Researcher: The target is a bacterial PIN domain nuclease from a toxin-antitoxin system, and the binder is an antibody Fv.

Target: MRQVIDASVVLAWLLAERGGEAIEADGGPYCLSSVNLAEVLTKSVDRGLAVGEVMRLMKRLPIEHHDYARDDAALSAELRTATRVHGLSLGDRACLALGERLQLRVLTADAAWAAFDLGIDVHLIR

Starting design: VH: QVQLVQSGAEVKKPGSSVKVSCKASGYISTSSFTHWVRQAPGQGLEWIGYINIRSGEAEYNQKFKDKATITADESTNTAYMELSSLRSEDTAVYYCARYDDDRDYWGQGTLVTVSS VL: DIQMTQSPSTLSASVGDRVTITCSASSSVLFFHWYQQKPGKAPKLLIYTIDDLFSGVPARFSGSGSGTEFTLTISSLQPDDFATYYCHQRLQQPYTFGQGTKVEVK

The predicted pose of the binder on its target:
Amino acid sequence: MRQVIDASVVLAWLLAERGGEAIEADGGPYCLSSVNLAEVLTKSVDRGLAVGEVMRLMKRLPIEHHDYARDDAALSAELRTATRVHGLSLGDRACLALGERLQLRVLTADAAWAAFDLGIDVHLIR
Amino acid sequence: QVQLVQSGAEVKKPGSSVKVSCKASGYISTSSFTHWVRQAPGQGLEWIGYINIRSGEAEYNQKFKDKATITADESTNTAYMELSSLRSEDTAVYYCARYDDDRDYWGQGTLVTVSS
Amino acid sequence: DIQMTQSPSTLSASVGDRVTITCSASSSVLFFHWYQQKPGKAPKLLIYTIDDLFSGVPARFSGSGSGTEFTLTISSLQPDDFATYYCHQRLQQPYTFGQGTKVEVK
Repeated sequence: MRQVIDASVVLAWLLAERGGEAIEADGGPYCLSSVNLAEVLTKSVDRGLAVGEVMRLMKRLPIEHHDYARDDAALSAELRTATRVHGLSLGDRACLALGERLQLRVLTADAAWAAFDLGIDVHLIR
Repeated sequence: QVQLVQSGAEVKKPGSSVKVSCKASGYISTSSFTHWVRQAPGQGLEWIGYINIRSGEAEYNQKFKDKATITADESTNTAYMELSSLRSEDTAVYYCARYDDDRDYWGQGTLVTVSS
Repeated sequence: DIQMTQSPSTLSASVGDRVTITCSASSSVLFFHWYQQKPGKAPKLLIYTIDDLFSGVPARFSGSGSGTEFTLTISSLQPDDFATYYCHQRLQQPYTFGQGTKVEVK
């Protein structure tokens, strides 16, 4: 099933956390914004993990990489008002914007995303 | 080509300390992490900790946090590990390593012998 | 802590034999590696991220496994392969090694 994933989903899979098993090599494709890729790599560095090993492991998944485009930037800014109180980052809004642009379900581990009626189909892995 | 060159073997008395160095020469790796691993005589490998050479931040195996102090000098691309309050159980070969997916470099090892 | 348990501890084999070494992790890992060590030498990486052959390592070496169970296979043992082999995880600190498997001449 083609769907958008955020950094929390990729990290749950990489780190063998609960819910990470929802991501399978036979699944997908999984659409990932370049902004969310940067988040995955940054958090991996914070844990002392090598960027090259992370990128190699991610090749085991059928990931579609998507650039963060001008229209994504506009939509992520518009989402700021609805999401400000719950603290969704620019990266979170980039993921939601990609979901809107591709008209795809967005998969996340962050329960806060379910609290919004954004017109975007959001599903939780845990 | 990168080499990790470690300081020479040390013979120490119980209660003393030792500081082992690990200098990278040649190509400067994009990986900033230098790991320390020990191997007691006839035994397996045991991870001690690592340091991010650029930030100076170190992480430790909890078993060694009161034994080992890991530091670095970014300007000389050198990591250091100091072992304190040496006991005979600290006798081992100590390796430094830098490893990620496209690089796996180990020093030649430094034998530290603790004897009366 | 993630415990890594290798089997067997010692293995006697002849040149040309197919050699299989197993490693069991106490919890699931993806950051999983195999190392070779010869006496008096530093360890050398053979297989990283479960099944990726490191550059310069002969094709007779292979890795497999998933979750908590992993295997190193040498398809046709060569004289250079008599060594001690370690599995290693770098997912959760403290990073841990298996206790080692010594491959000896039969």

What is the site like?

Modeller: It is mostly helical. W13, L14, L15, L49, V54 and L57 offer hydrophobic surface, beside a loop around G48 and the charged E53, R56 and R60. Target residues carry no prefix, while H: and L: mark the antibody's heavy and light chains, each numbered sequentially. Structures and outcomes are computed, not measured: binding changes reflect how a structure predictor rates each mutant's interface.

Researcher: What about I to A at position L:50, which only grazes R60?

Modeller: The mutant scores far below the starting design, our incumbent, with no reliable pose. So faint a contact doesn't explain that; perhaps isoleucine supports its loop.

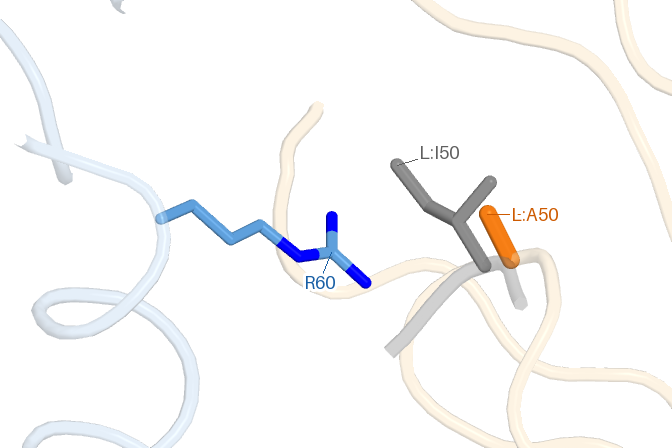
I to A at position L:50 near R60, with old side chains gray, new ones orange and target residues blue. In every panel, a dashed line is a polar contact in that particular model; a bond that most other predictions lack is treated as absent in the text.

Researcher: Take S to Y at H:32, F to G at H:33, L to K at L:30 and Y to W at L:95. H:S32 makes no steady contact, H:F33 rests on G48, L:L30 on W13, L14 and L57, and L:Y95 brushes R47 and G48.

Modeller: Together they score level with the incumbent, which stays. L:W95 packs against R47, G48 and L49, but L:K30 loses L14 and neither new heavy-chain residue holds a contact. Gains and losses may cancel.

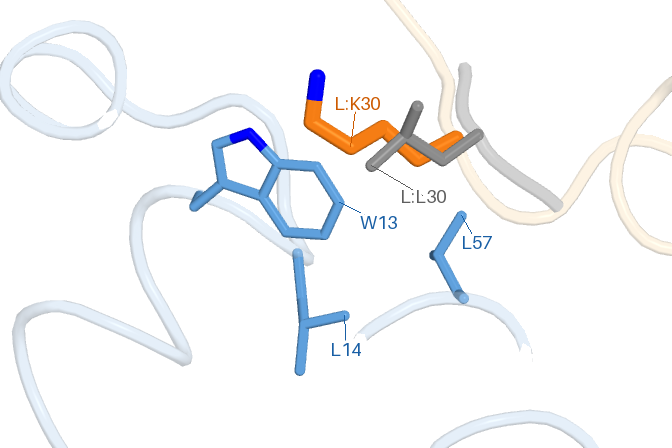
L to K at L:30, with W13, L14 and L57.

Researcher: L:D52 forms a salt bridge with R56. What does D to E do there?

Modeller: It scores about the same and isn't kept. Glutamate makes no lasting contact, so that bridge appears dispensable here.

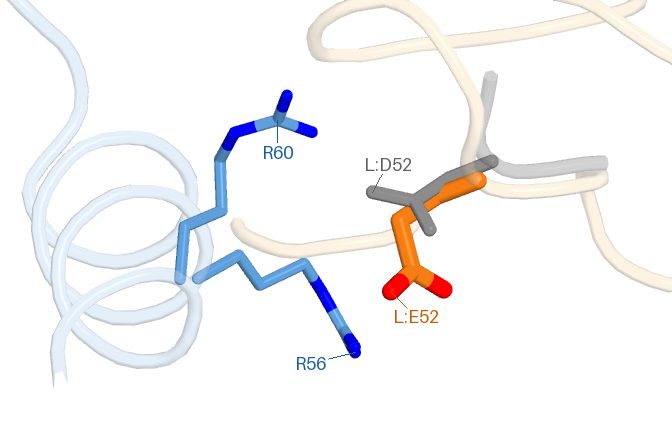
D to E at L:52, with R56 and R60.

Researcher: And F to Y at L:31, which lies against L14, L49, E53, V54 and L57?

Modeller: That lands far below the incumbent, without a trustworthy pose. The added hydroxyl probably meets a snug, largely hydrophobic patch where it cannot find a hydrogen-bond partner.

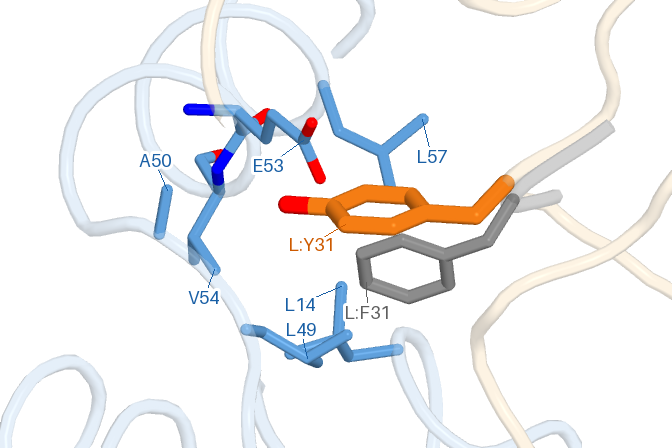
F to Y at L:31 among L14, L49, A50, E53, V54 and L57.

Researcher: Consider L to F at L:30, Y to L at L:48, T to R at L:49 and D to E at L:51. L:L30 covers W13, L14 and L57, L:Y48 hydrogen-bonds to R56, L:T49 touches L57 and R60, and L:D51 pairs with R60.

Modeller: The combination scores far below the incumbent and has no convincing pose. With so much of the interface altered, no single mutation can be blamed.

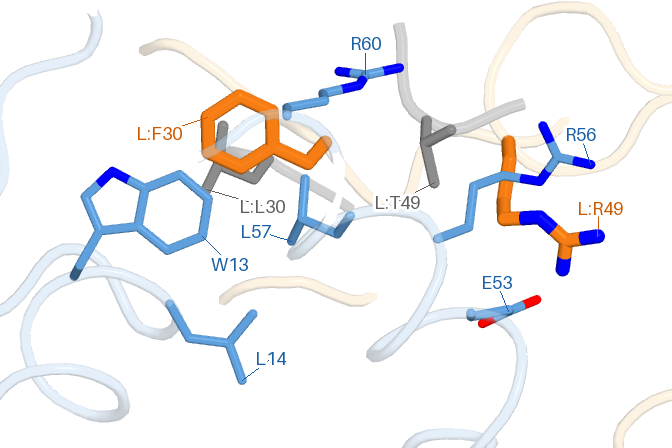
T to R at L:49 and L to F at L:30, with W13, L14, E53, R56, L57 and R60.

Researcher: H:D101 lightly touches G52 and E53. How does D to E fare?

Modeller: It scores below the incumbent, and its placement is uncertain. A longer acid may crowd the helix or be repelled by E53.

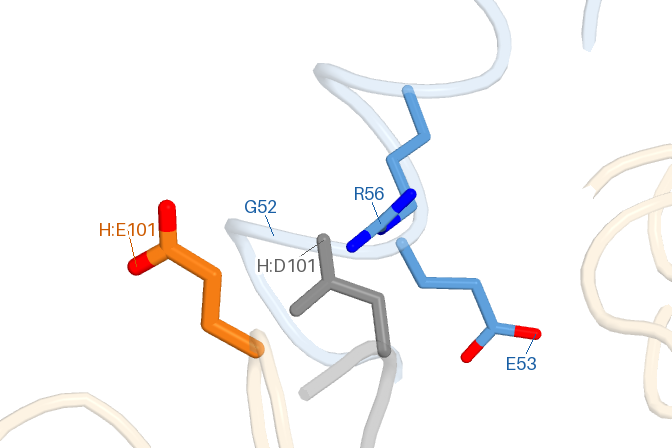
D to E at H:101, with G52, E53 and R56.

Researcher: And D to G at that same position?

Modeller: This mutant scores above the incumbent and replaces it. Glycine skims A50, G52 and E53, while H:D100 gains a hydrogen bond to the G52 backbone. Shedding bulk and charge plausibly lets the loop settle, consistent with glutamate's result.

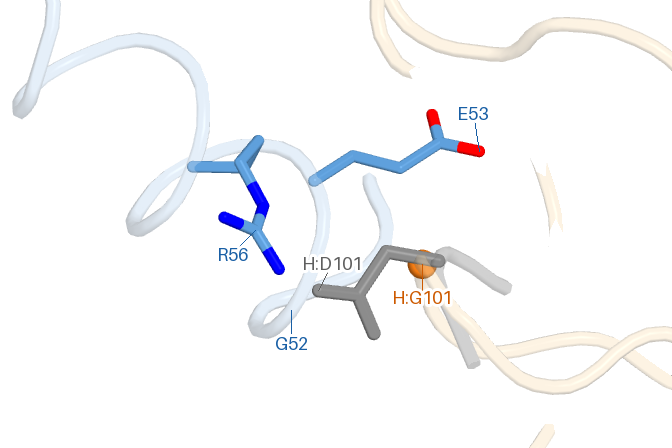
D to G at H:101, with G52, E53 and R56.

Researcher: What of Y to F at L:95, in faint contact with R47 and G48?

Modeller: It comes out above the incumbent and is carried forward. The ring's contacts remain faint, but L:Q93 now hydrogen-bonds to the R47 backbone, while L:Y48 stops packing on R56. Any benefit from removing the hydroxyl seems indirect.

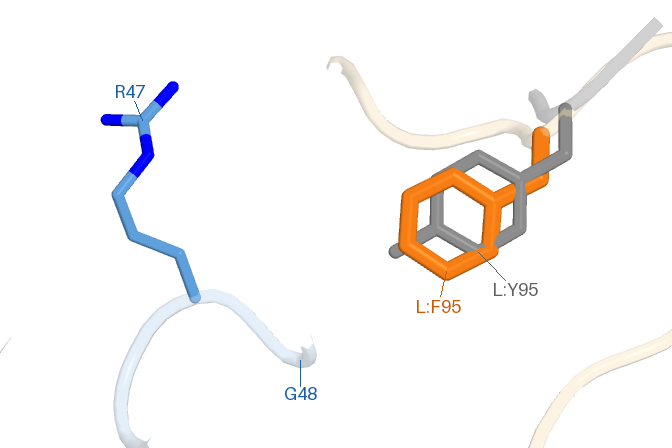
Y to F at L:95, with R47 and G48.

Researcher: Now D to I at H:100 with Q to Y at L:93. H:D100 touches A50 and bonds to the G52 backbone, and L:Q93 to the R47 backbone.

Modeller: The pair falls far below the incumbent, leaving no credible pose. Losing those hydrogen bonds or adding bulk could be responsible, at either position.

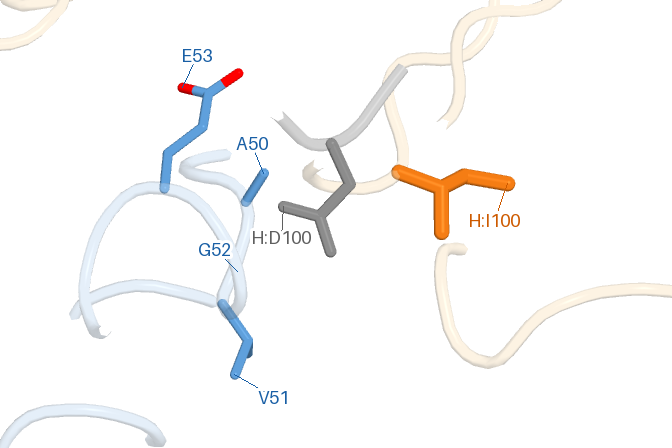
D to I at H:100, with A50, V51, G52 and E53.

Researcher: How about S to N at H:31, T to I at H:34, L to K at L:30 and L to N at L:91? The heavy-chain pair has no steady contacts, L:L30 lies on W13, L14 and L57, and L:L91 on L15.

Modeller: The mutant scores above the incumbent, so all four are kept. L:K30 packs on W13 and hydrogen-bonds to its backbone, and L:N91 bonds to the L14 backbone. H:N31 grazes A50, H:I34 makes no steady contact, and H:D100 loses A50 and G52. Polar groups may suit exposed backbone near this helix's end, though no mutation is isolated.

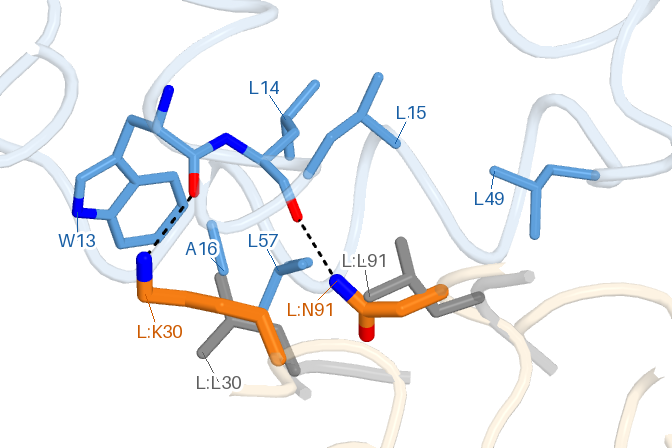
L to K at L:30 and L to N at L:91, with W13, L14, L15, A16, L49 and L57.

Researcher: H:F33 now sits against V45, G48 and L49. What happens with F to D?

Modeller: It scores on a par with the incumbent, which remains. Aspartate hardly reaches G48, and H:Y50 loses its bond to that backbone, while L:R90 gains packing on E53. The ring seems replaceable.

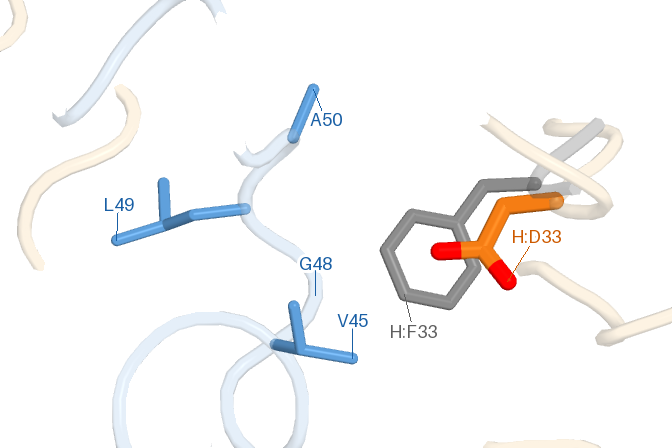
F to D at H:33, with V45, G48, L49 and A50.

Researcher: Take T to R at L:49 with D to L at L:52. L:T49 packs on L57 and bonds to R60 through its own backbone, and L:D52 pairs with R56.

Modeller: That scores far below the incumbent, with no dependable pose. Adding a positive charge while removing a negative one near R56 and R60 may be the trouble. The lost bridge alone is a weak explanation, since glutamate lost it harmlessly.

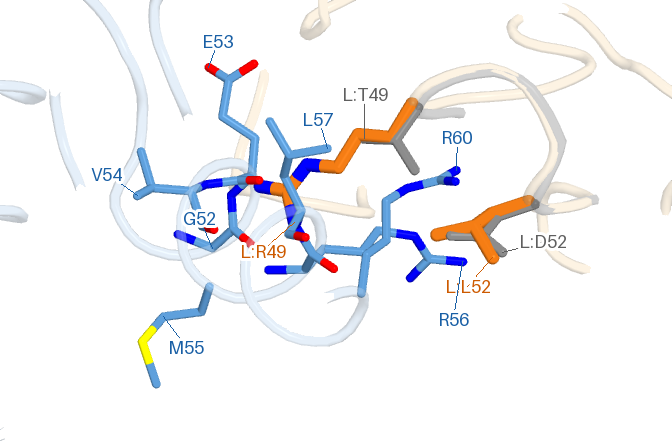
T to R at L:49 and D to L at L:52, laid onto the earlier design's pose, with target residues G52 through L57 and R60.

Researcher: And K to R at L:30 with Y to I at L:48? L:K30 holds W13, and the framework residue L:Y48 rests against E53 and R56.

Modeller: Together they score above the incumbent and take its place. L:R30 keeps the W13 contacts and also packs on L14 and L57. L:I48 touches only R56, while H:Y99 and the H:D100 backbone engage E53. Arginine's broader coverage may help, as may room left by the tyrosine; the credit can't be divided.

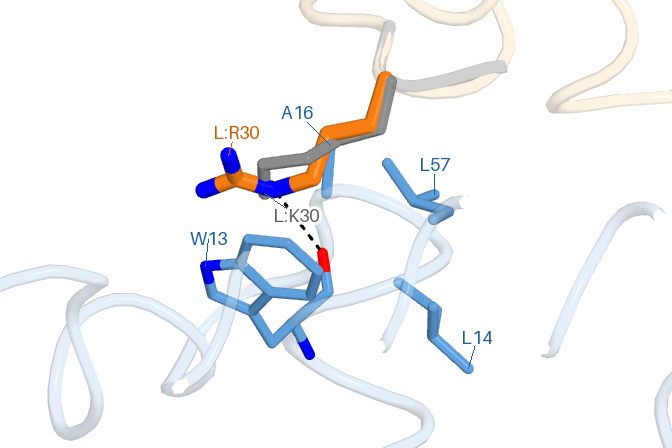
K to R at L:30, with W13, L14, A16 and L57.

Researcher: What about H to Y at H:35, which just brushes G48?

Modeller: It scores much like the incumbent and is set aside. Tyrosine hydrogen-bonds to the G48 backbone, perhaps merely repaying the cost of displacing water.

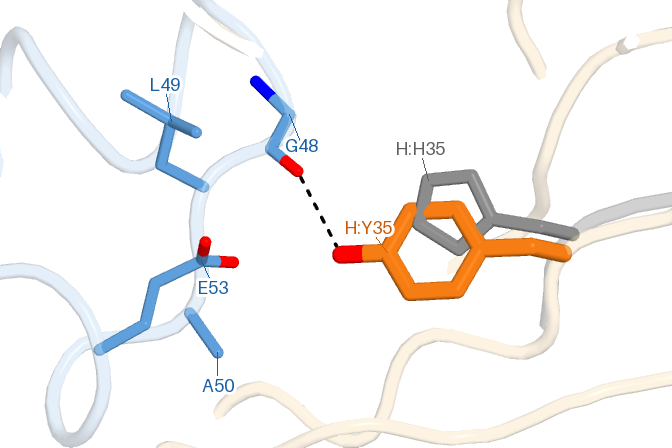
H to Y at H:35, with G48, L49, A50 and E53.

Researcher: L:F95 skims R47, G48 and L49. How does F to L compare?

Modeller: It scores about even, so phenylalanine stays. Leucine makes no steady contact, suggesting the ring's light touch contributes little.

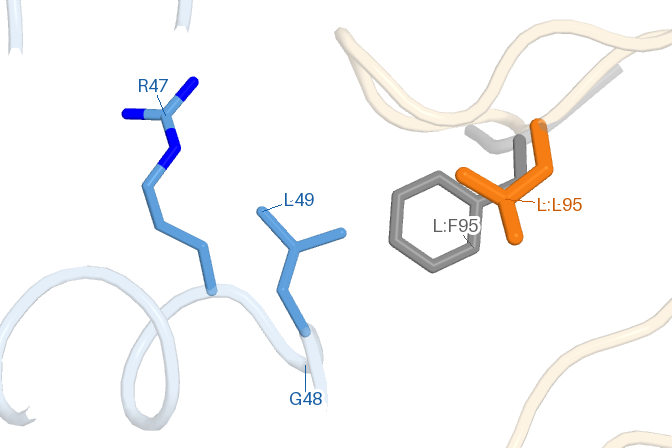
F to L at L:95, with R47, G48 and L49.

Researcher: And L to T at L:53, in marginal contact with R56?

Modeller: The score is essentially unchanged, as is the incumbent. Threonine is just as peripheral, which probably explains the tolerance.

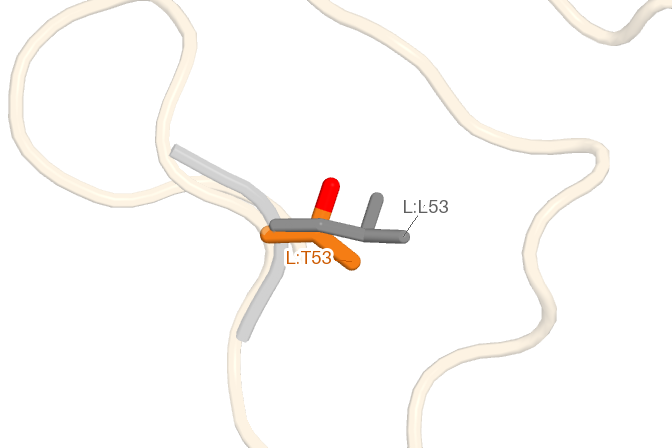
L to T at L:53, with no target residue near enough to draw.

Researcher: Consider T to R at L:49 with F to M at L:95. L:T49 packs on L57 and hydrogen-bonds to R60, and L:F95 grazes R47, G48 and L49.

Modeller: This scores level with the incumbent and isn't adopted. L:M95 rests on G48. L:R49 packs on R56 and L57 and keeps the backbone bond to R60, but brings like charges together, and L:R30 loses L57. Arginine can therefore fit, so its earlier poor outcomes probably depended on accompanying mutations or the background.

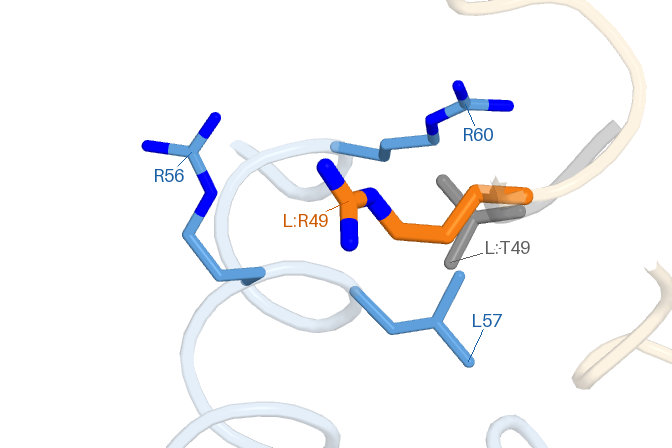
T to R at L:49, with R56, L57 and R60.

Researcher: Which design is best overall?

Modeller: The incumbent, which scores far above the start, with a confidently predicted interface. It carries H:N31, H:I34, H:G101, L:R30, L:I48, L:N91 and L:F95.

Final design: VH: QVQLVQSGAEVKKPGSSVKVSCKASGYISTNSFIHWVRQAPGQGLEWIGYINIRSGEAEYNQKFKDKATITADESTNTAYMELSSLRSEDTAVYYCARYDGDRDYWGQGTLVTVSS VL: DIQMTQSPSTLSASVGDRVTITCSASSSVRFFHWYQQKPGKAPKLLIITIDDLFSGVPARFSGSGSGTEFTLTISSLQPDDFATYYCHQRNQQPFTFGQGTKVEVK

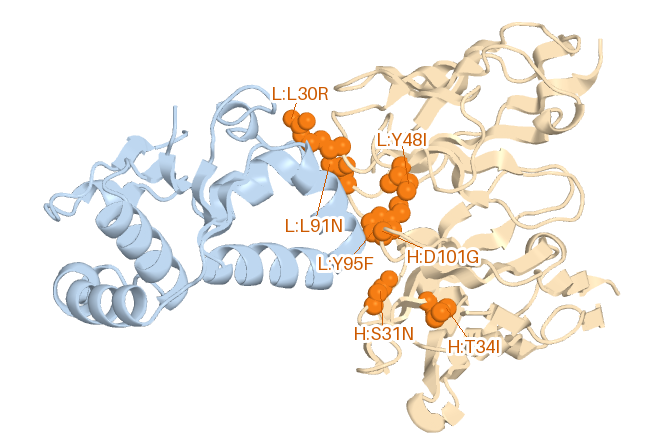
The final complex, target pale blue and binder pale orange, with side chains that differ from the start as orange spheres.

Researcher: So what does this target want from a binder?

Modeller: The predictions favor phenylalanine at L:31 against L14, L49, V54 and L57, ringed by polar groups that reach target backbone: L:R30 to W13, L:N91 to L14 and L15, L:Q93 to R47, and H:Y50 and L:R90 to G48. Opposite charges complete the modelled interface, with L:R90 meeting E53, L:D51 meeting R60, and L:D52 and H:D102 meeting R56, though most of these contacts were never tested singly. Glycine suits H:101, and phenylalanine is preferred to tyrosine at L:95, while H:33, H:35 and L:53 look tolerant.

The predictions argue against a hydroxyl at L:31, alanine at L:50, a longer acid at H:101, bulky replacements at H:100 and L:93 together, and arginine at L:49 combined with loss of the acid at L:52.